The starting design, an 82-residue minibinder, lay with its C-terminal strand paired against a strand of a UspA domain-containing protein from Streptophytina.

Target sequence: MERGEADVNSRGGGEGERGGVSSPTGTTAAPSREETAVNDRKPMNVVVAVDQGEESMYALLWALDFVVEPKDRVHLLHVQAPSPFFATPQQVPGYYISAEVSEALRRQEEEISRGVLSKAKTMCEKKNVQPIKEVTMGDARECIVDAVAQLKANLLVIGSHGYGALKRAFLGSVSDYCVHHCKCPVLVVRLPKDRVVVDNSEG

Starting binder: MLTLTIRLDDGQITIEIDPNIVGAWEFTAVDADGNEYRVRIPARRPRDSGRIIPIAEIEVEKRVGDRWVPARIRAIEVEEND

Backbone model:
């Protein structure tokens, strides 16, 4: 086992002089063989957070291929961003938007949400899964944690970064927040780096 | 191969598994501070693809004194390796 990251694994040598040598952290002992067991697990409520980014869509596909079973219930959660003008706690005097502009911004956000959820639903249907669509508005971090609690989710699936996130950090701020605050385990799915040919958005 | 990083309340475990192998996995690990862990991954269930990974059923225990105490899994991060 390691504390922190397993970057001392395999090649690095590295940390770990306590009680021994600088062995790789990490624990790839050959797995002990156990008899094969075929057990039905209880159905799960699975929440998958989706946005415009390819990382969330990859996470959804990965979960559909490797985790979700036909008995499970899949909720597709999209959190709409609040308008900059409505998210500001205090407004600068003389700074207004018309009702017409405000409505146009709201309609734009609805169209984005509709597109994201339609694409995600199509992915589920191709795998014979009928998802439940969930839409909410607000800070994605809080909204996802609240939805996980309200839906009594057994698993949250999320990509490592959201749409538009800077990829310098190992995790985006939303996924990191969920890992620390959700009441259920969080499955974080990273986009493989060898998939950057088309987009150049992968690091 | 898949790399699974299992994040706990106060540590993490990194393992590599072959997603095409069916069977239960059990192993132990020791971190740099000497903490011992025991990880159990139950056998995968049959299905057409043979690819189900029992993510929600992975169990981790931490050695505390003479006992193994369940450790809460906060997250499992997955990454495919070529």
């Amino acid at each position: 086992m390691e504390r922190g990251e397993a970057d001392v694994n395999s090649r690095g040598g590295g940390e770990g002089e306590r009680g021994g040598v600088s062995s790789p952290t990490g624990t790839t002992a050959a797995p002990s063989r156990e008899e094969t067991a075929v057990n039905d697990r209880k159905p799960m409520n699975v929440v998958v957070a989706v946005d415009q980014g390819e990382e969330s869509m990859y996470a959804l596909l990965w979960a559909l291929d490797f985790v979700v079973e036909p008995k499970d219930r899949v909720h597709l959660l999209h959190v709409q961003a609040p308008s900059p003008f409505f998210a500001t706690p205090q407004q600068v005097p003389g700074y207004y938007i018309s009702a017409e502009v405000s409505e146009a911004l709201r309609r734009q956000e609805e169209e984005i949400s509709r597109g994201v959820l339609s694409k995600a639903k199509t992915m589920c249907e191709k795998k014979n899964v009928q998802p439940i669509k969930e839409v909410t508005m607000g800070d994605a971090r809080e909204c996802i944690v609240d939805a996980v609690a309200q839906l009594k989710a057994n698993l949250l699936v999320i990509g490592s970064h959201g749409y538009g996130a800077l990829k310098r950090a190992f995790l985006g701020s939303v996924s990191d927040y969920c890992v620390h605050h959700c009441k259920c385990p969080v499955l974080v799915v990273r986009l493989p780096k060898d998939r950057v040919v088309v987009d150049n958005s992968e690091g | 191969m898949l790399t699974l990083t299992i994040r706990l309340d106060d540590g993490q475990i990194t393992i590599e598994i072959d997603p095409n192998i069916v069977g239960a996995w059990e192993f132990t690990a020791v971190d740099a501070d000497g903490n011992e862990y025991r990880v159990r991954i139950p056998a995968r269930r049959p299905r057409d693809s043979g690819r189900i990974i029992p993510i929600a059923e992975i169990e981790v225990e931490k050695r505390v004194g003479d006992r193994w105490v369940p450790a809460r899994i906060r997250a499992i991060e997955v990454e495919e390796n070529d």

Binder residues 74 to 78 ran along the target's Val186 to Arg190, while the binder loop around Ile53 covered the target's helical Trp62 and Phe66. All structures and binding effects here were computed, not measured. Below, replaced residues belong to the binder and their partners to the target.

The first step was Y37L/R72H/R74Y. Tyr37 had no steady partner, while Arg72 and Arg74 hydrogen-bonded to the backbone of Cys182 and His180, respectively. According to the prediction, the binder became far worse at holding the target. Tyr74 kept the strand pairing and met Val179, but both arginine bonds vanished, a plausible cause.

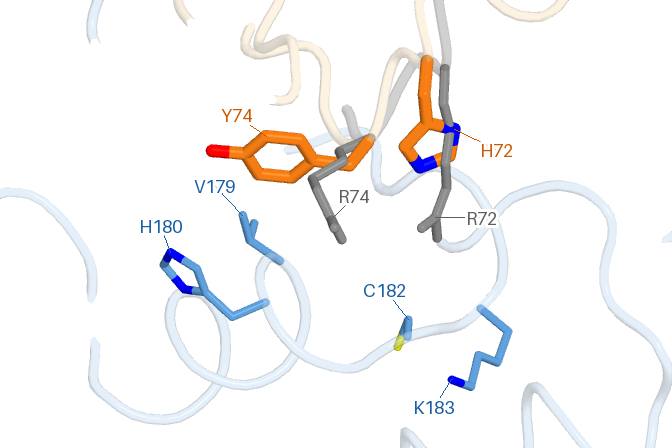
R74Y and R72H near target Val179, His180 and Cys182, with old side chains gray, new ones orange and target residues blue. Dashes in these pictures mark polar contacts in a single prediction; only those that persist from model to model count as bonds in the text.

In A32D/I52W/I55Y, Ala32 had been free of contacts, Ile52 had grazed Phe66 to Glu69, and Ile55 had rested on Leu187. The predicted effect was much weaker binding. Trp52 reached Phe66 and Tyr55 bonded to Trp62, but their bulk may have displaced the binder's Ile53, which lost its packing against both.

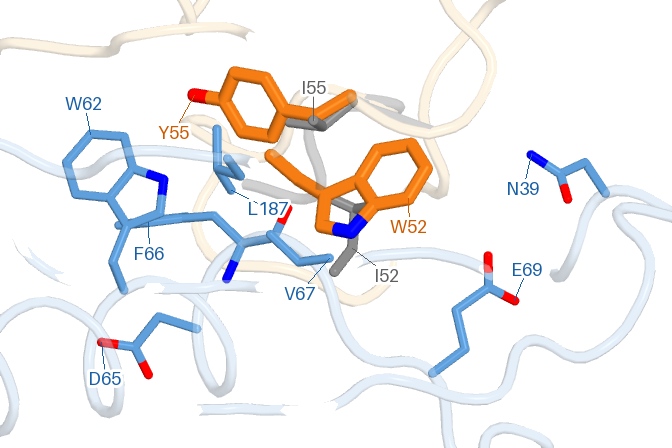
I52W and I55Y near target Trp62, Phe66 and Leu187.

R47E/R74Y/E80K replaced residues hydrogen-bonded to the Val68 backbone, the His180 backbone and Tyr58, respectively. With it, the binder was expected to bind far less avidly. All those bonds disappeared. Tyrosine again seemed a poor substitute for Arg74, though it was never tried alone.

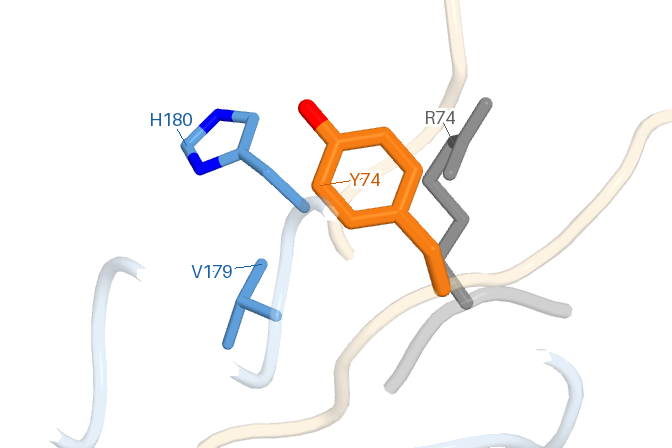
R74Y beside target Val179 and His180.

E77R/E79R reversed the charges of Glu77, which lay against Phe170 and Val188, and Glu79, against Arg190. As a result, much predicted affinity was lost. No reliable pose emerged, perhaps because Arg190 repelled the new arginines.

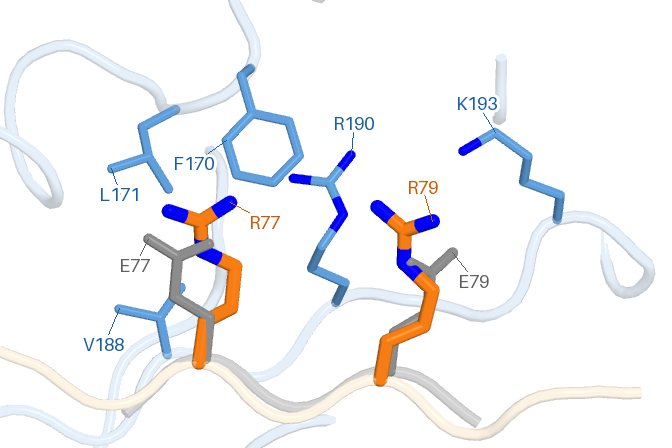
E77R and E79R on the earlier pose, near target Phe170, Val188 and Arg190.

R45D/R51I changed Arg45, which bonded to Asn39 and formed a salt bridge with Glu69, and Arg51, which leaned on Phe66. The computed outcome for target engagement was a loss. Both new residues only skimmed the surface. The binder's Arg44 took over the bridge, apparently without making up the difference.

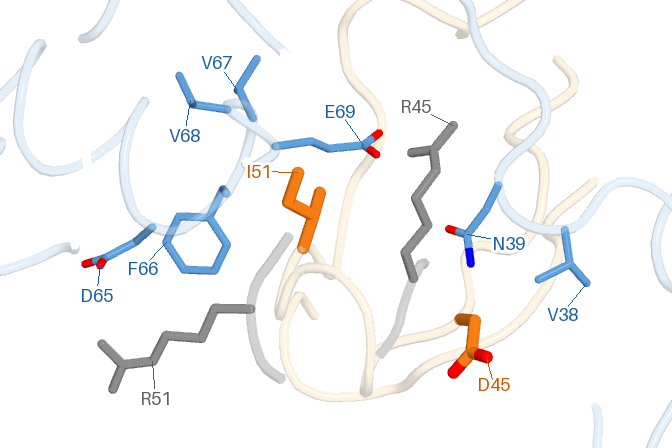
R45D and R51I near target Asn39, Phe66 and Glu69.

R7Y/I58F altered Arg7, which brushed Phe170, Leu171 and Val179, and Ile58, which had no lasting contact. Predicted binding went up, and this variant became the current lead. Tyr7 only grazed Leu171 and Phe58 found no partner, so contacts hardly explained the gain, although an aromatic ring may suit that nonpolar patch better than a charge.

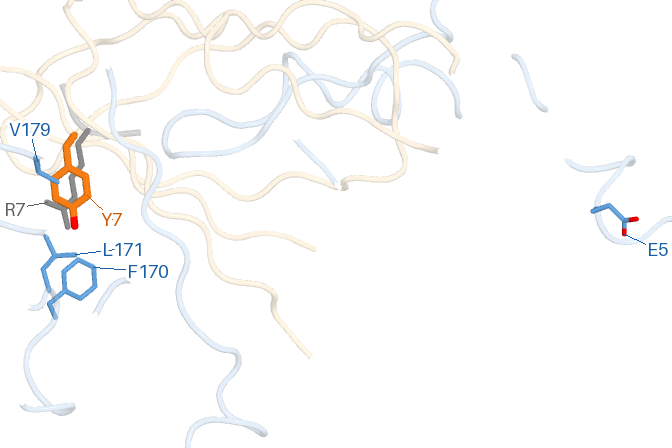
R7Y near target Phe170, Leu171 and Val179.

A29L/V78F enlarged Ala29, away from the interface, and Val78, which sat against Trp62 and Val189 within the strand pairing. The prediction made the binder far worse at holding the target. It had no dependable pose; phenylalanine may have overfilled the valine's space, or Leu29 may have disturbed the fold.

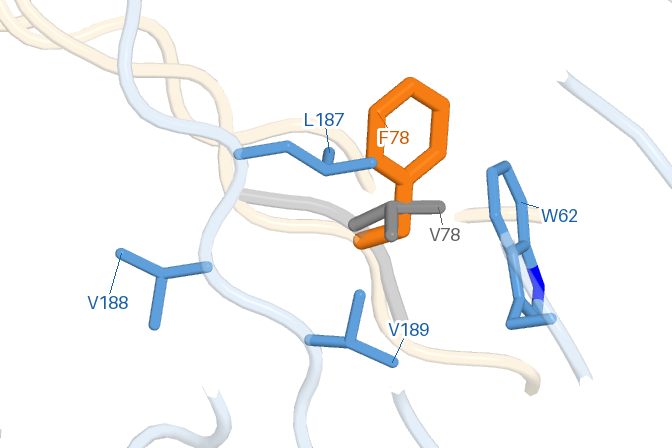
V78F among target Trp62, Leu187 and Val189.

Before E57K/A75M/E80Q, Glu57 formed a salt bridge with Arg41, Ala75 touched Val179 and Val186, and Glu80 bonded to Tyr58. The modelled effect was far weaker binding. Met75 reached Leu171 and Val188 but left Val186, Gln80 switched to Trp62, and Lys57 lost the bridge. Crowding at 75 and charge reversal at 57 were both possible causes.

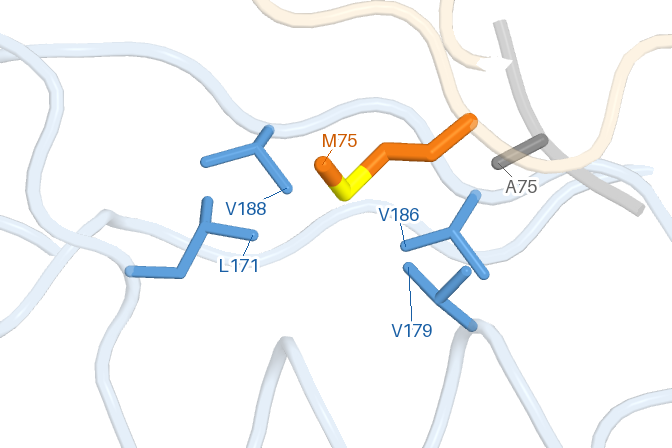
A75M near target Leu171, Val179, Val186 and Val188.

G23R/F27A/E57A changed Gly23, faintly touching Ser32, Phe27, with no partner, and the bridging Glu57. The binder was predicted to bind less avidly. None of the new residues held a contact. The missing Arg41 bridge could have contributed, as could changes within the binder's fold.

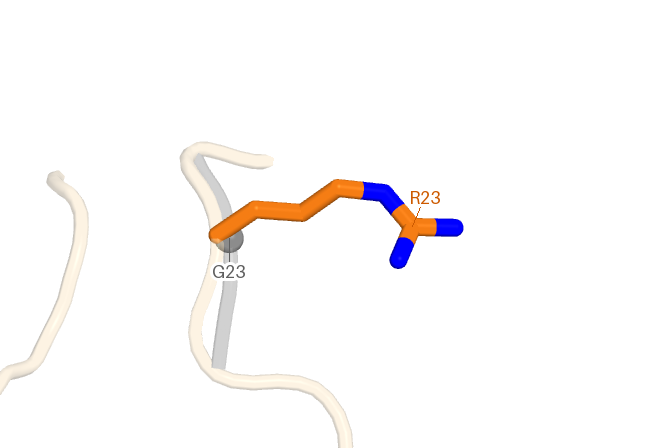
G23R, with no target residue close enough to draw.

In I21D/R51Y/A56L, Ile21 had been clear of the target, Arg51 had grazed Asp65 and Phe66, and Ala56 had touched Met44. Predicted affinity was gained, making this the current lead. Leu56 spread across Met44, Asn154, Leu155 and Pro185, while Asp21 and Tyr51 added no firm contact. Filling that largely nonpolar patch probably helped, although A56L was not isolated. The gain came despite binder Glu57 losing its bridge.

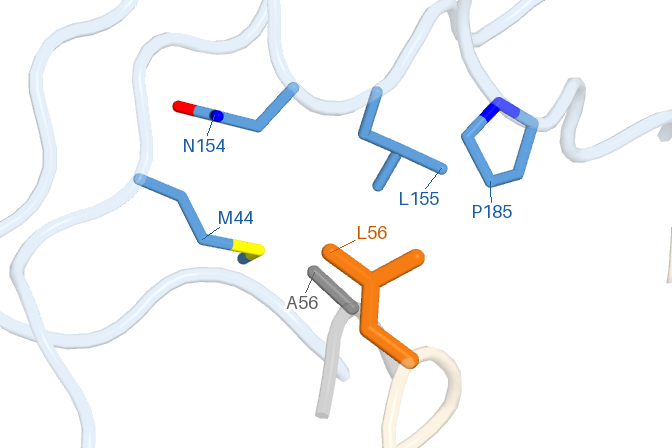
A56L against target Met44, Asn154, Leu155 and Pro185.

I73Y/V78S/E79D replaced Ile73, lightly touching Pro185, Val78, nestled against Trp62, Leu187 and Val189, and Glu79, beside Arg190. The modelled outcome was a large loss. Tyr73 had no partner and Asp79 stayed by Arg190. Ser78 kept the backbone pairing and bonded to Trp62 but left Leu187 and Val189, suggesting that a hydroxyl could not replace nonpolar packing.

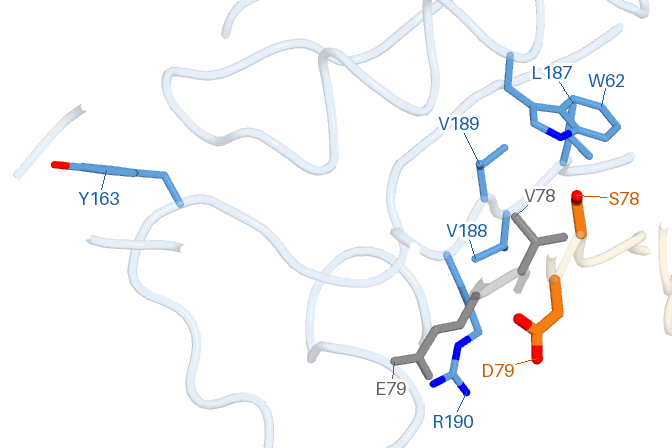
V78S and E79D near target Trp62, Val189 and Arg190.

F27L/Y51F/L56V involved the partnerless Phe27, Tyr51 at the edge of Phe66, and Leu56 on the Met44 patch. Predicted binding was about flat against the current lead, which stayed. Val56 retained only Met44 and Leu155, but Phe51 settled against Phe66 and the binder's Glu57 regained its bridge, possibly compensating.

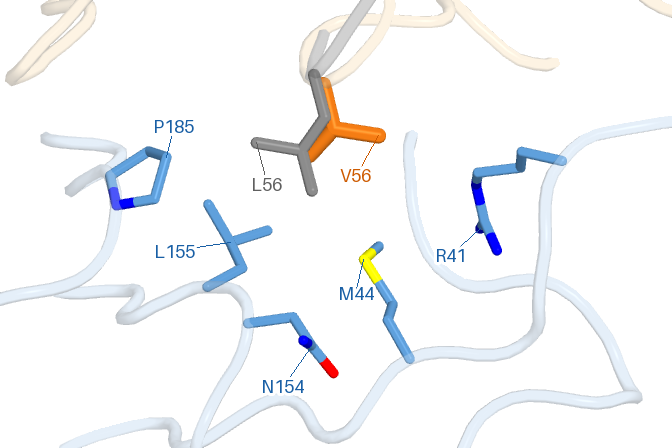
L56V near target Met44, Leu155 and Pro185.

L2F/R47N/I53T changed Leu2, on Trp62, Arg47, bonded to the Leu64 and Asp65 backbone, and Ile53, on Trp62 and Phe66. By the prediction, the binder held the target less well. Phe2 added Phe66, but Asn47 kept only Asp65 and Thr53 only its backbone bond. Poorer coverage of the aromatic pair by threonine was a likely contributor.

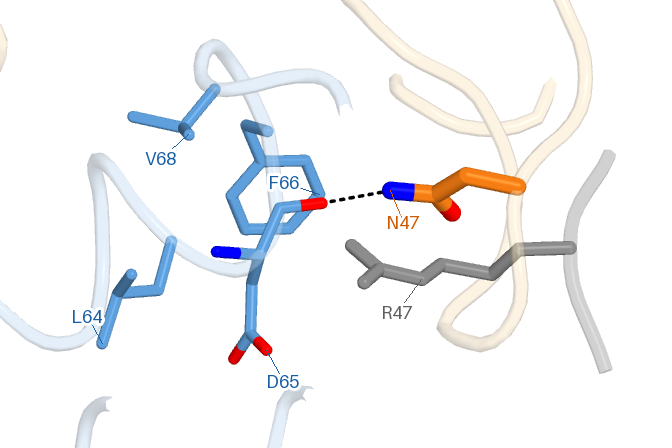
R47N beside target Leu64 and Asp65.

E77D/V78A/E79Q acted on Glu77, now in a salt bridge with Arg190, Val78 in its nonpolar pocket, and Glu79, also against Arg190. The expected effect was weaker binding. Asp77 preserved the bridge and Gln79 its contact, whereas Ala78 lost Leu187 and Val189, again pointing to an underfilled pocket.

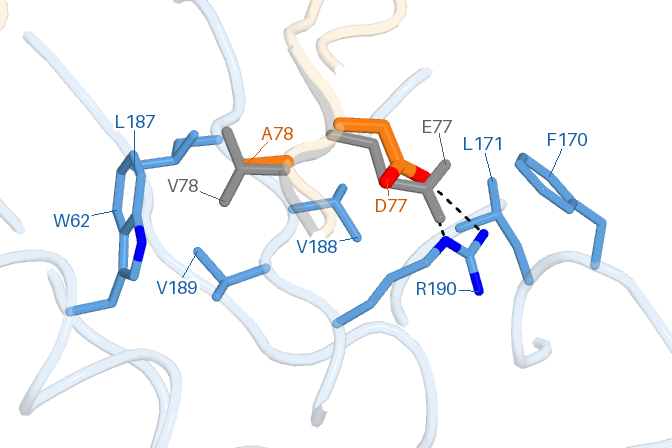
V78A and E77D near target Trp62, Val189 and Arg190.

R74H/I76D replaced Arg74, bonded to the Val179 and His180 backbone, and Ile76, paired through its backbone with Val186 and Val188. The binder was predicted to bind much less avidly. No trustworthy pose was found. Histidine lacks arginine's reach, and aspartate, a poor strand former, may have undermined the pairing.

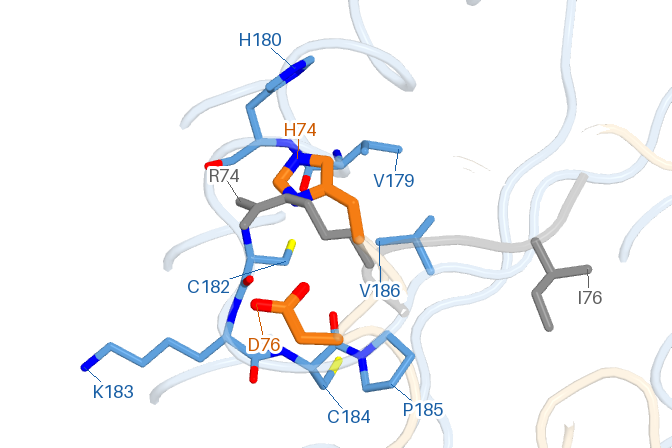
R74H and I76D on the earlier pose, near target Val179, His180 and Val186.

R45H/A75V/I76D changed Arg45, bridged to Glu69, Ala75, against Val179 and Val186, and the strand-paired Ile76. Much computed affinity was lost. The pose was again unresolved, casting suspicion on the shared Asp76 without clearing the other replacements.

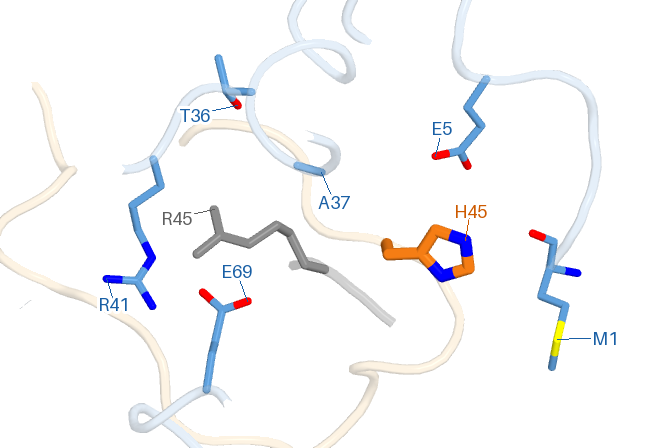
R45H on the earlier pose, near target Arg41 and Glu69.

F27R/E80R put arginines in place of the partnerless Phe27 and of Glu80, which bonded to Tyr58 and Trp62. The predicted outcome was essentially no change, and the current lead stood. Arg27 touched nothing steadily and Arg80 merely brushed Pro192, so Glu80's bonds appeared dispensable.

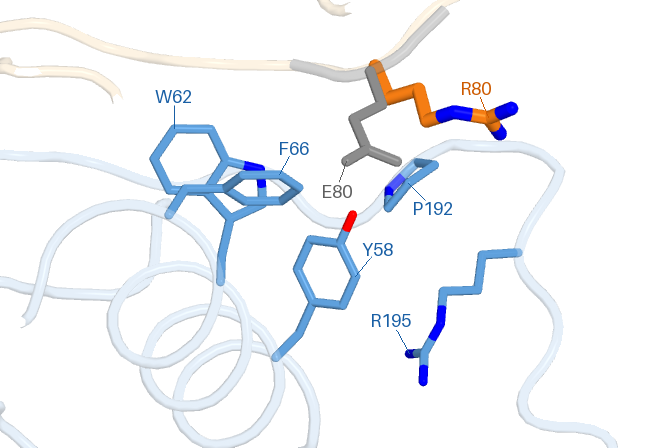
E80R near target Tyr58, Trp62 and Pro192.

Y7H/E57Q/A75F altered Tyr7, now resting on Leu171, Glu57, skimming Arg41, and Ala75, against Val179 and Val186. Predicted binding fell sharply. His7 lost Leu171, and Gln57 still only skimmed Arg41. Phe75 added Val188, but the binder's Arg74 lost its backbone pairing with Val186, suggesting that the ring wedged the strands apart.

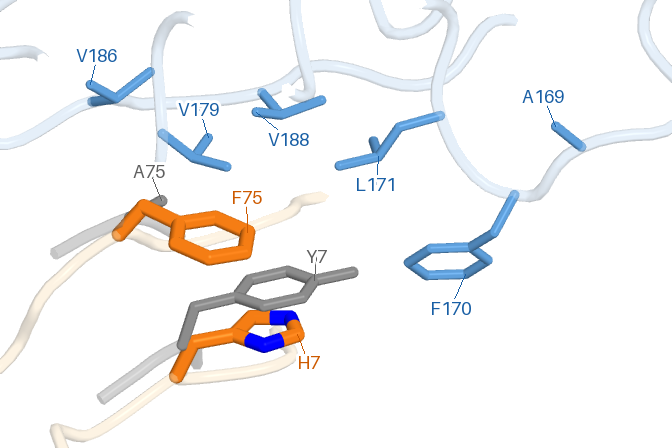
A75F and Y7H near target Leu171, Val179 and Val186.

The best design overall carried R7Y/I58F and I21D/R51Y/A56L, and was predicted to bind better than the start, with a confidently modelled interface.

Final binder: MLTLTIYLDDGQITIEIDPNDVGAWEFTAVDADGNEYRVRIPARRPRDSGYIIPILEFEVEKRVGDRWVPARIRAIEVEEND

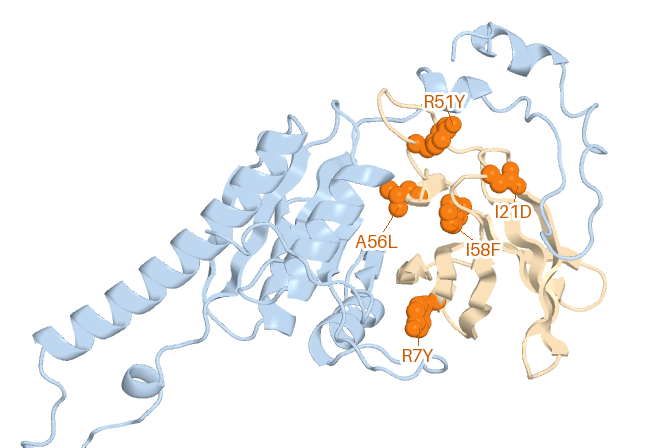
The final complex, with the target pale blue, the binder pale orange and side chains differing from the start as orange spheres.

Because replacements always came in groups, preferences at single positions remained inferences. The predictions favored an intact binder strand along the target's Val186 to Arg190. That meant Arg74 reaching the backbone around His180, a small Ala75, a strand-forming Ile76, an acidic residue at 77 facing Arg190, and Val78 fitted against Trp62, Leu187 and Val189. Around it, they favored nonpolar Ile53 over the target's Trp62 and Phe66, Ile55 by Leu187, leucine or valine at 56 by Met44 and Leu155, and Tyr7 near Leu171, with Arg45 and Arg47 supplying polar contacts. Binder positions 51 and 80 seemed more tolerant. The predictions argued against extra bulk at 52, 55, 75 or 78, a smaller or polar residue at 78, aspartate at 76, loss of Arg74, and paired positive charges facing the target's Arg190.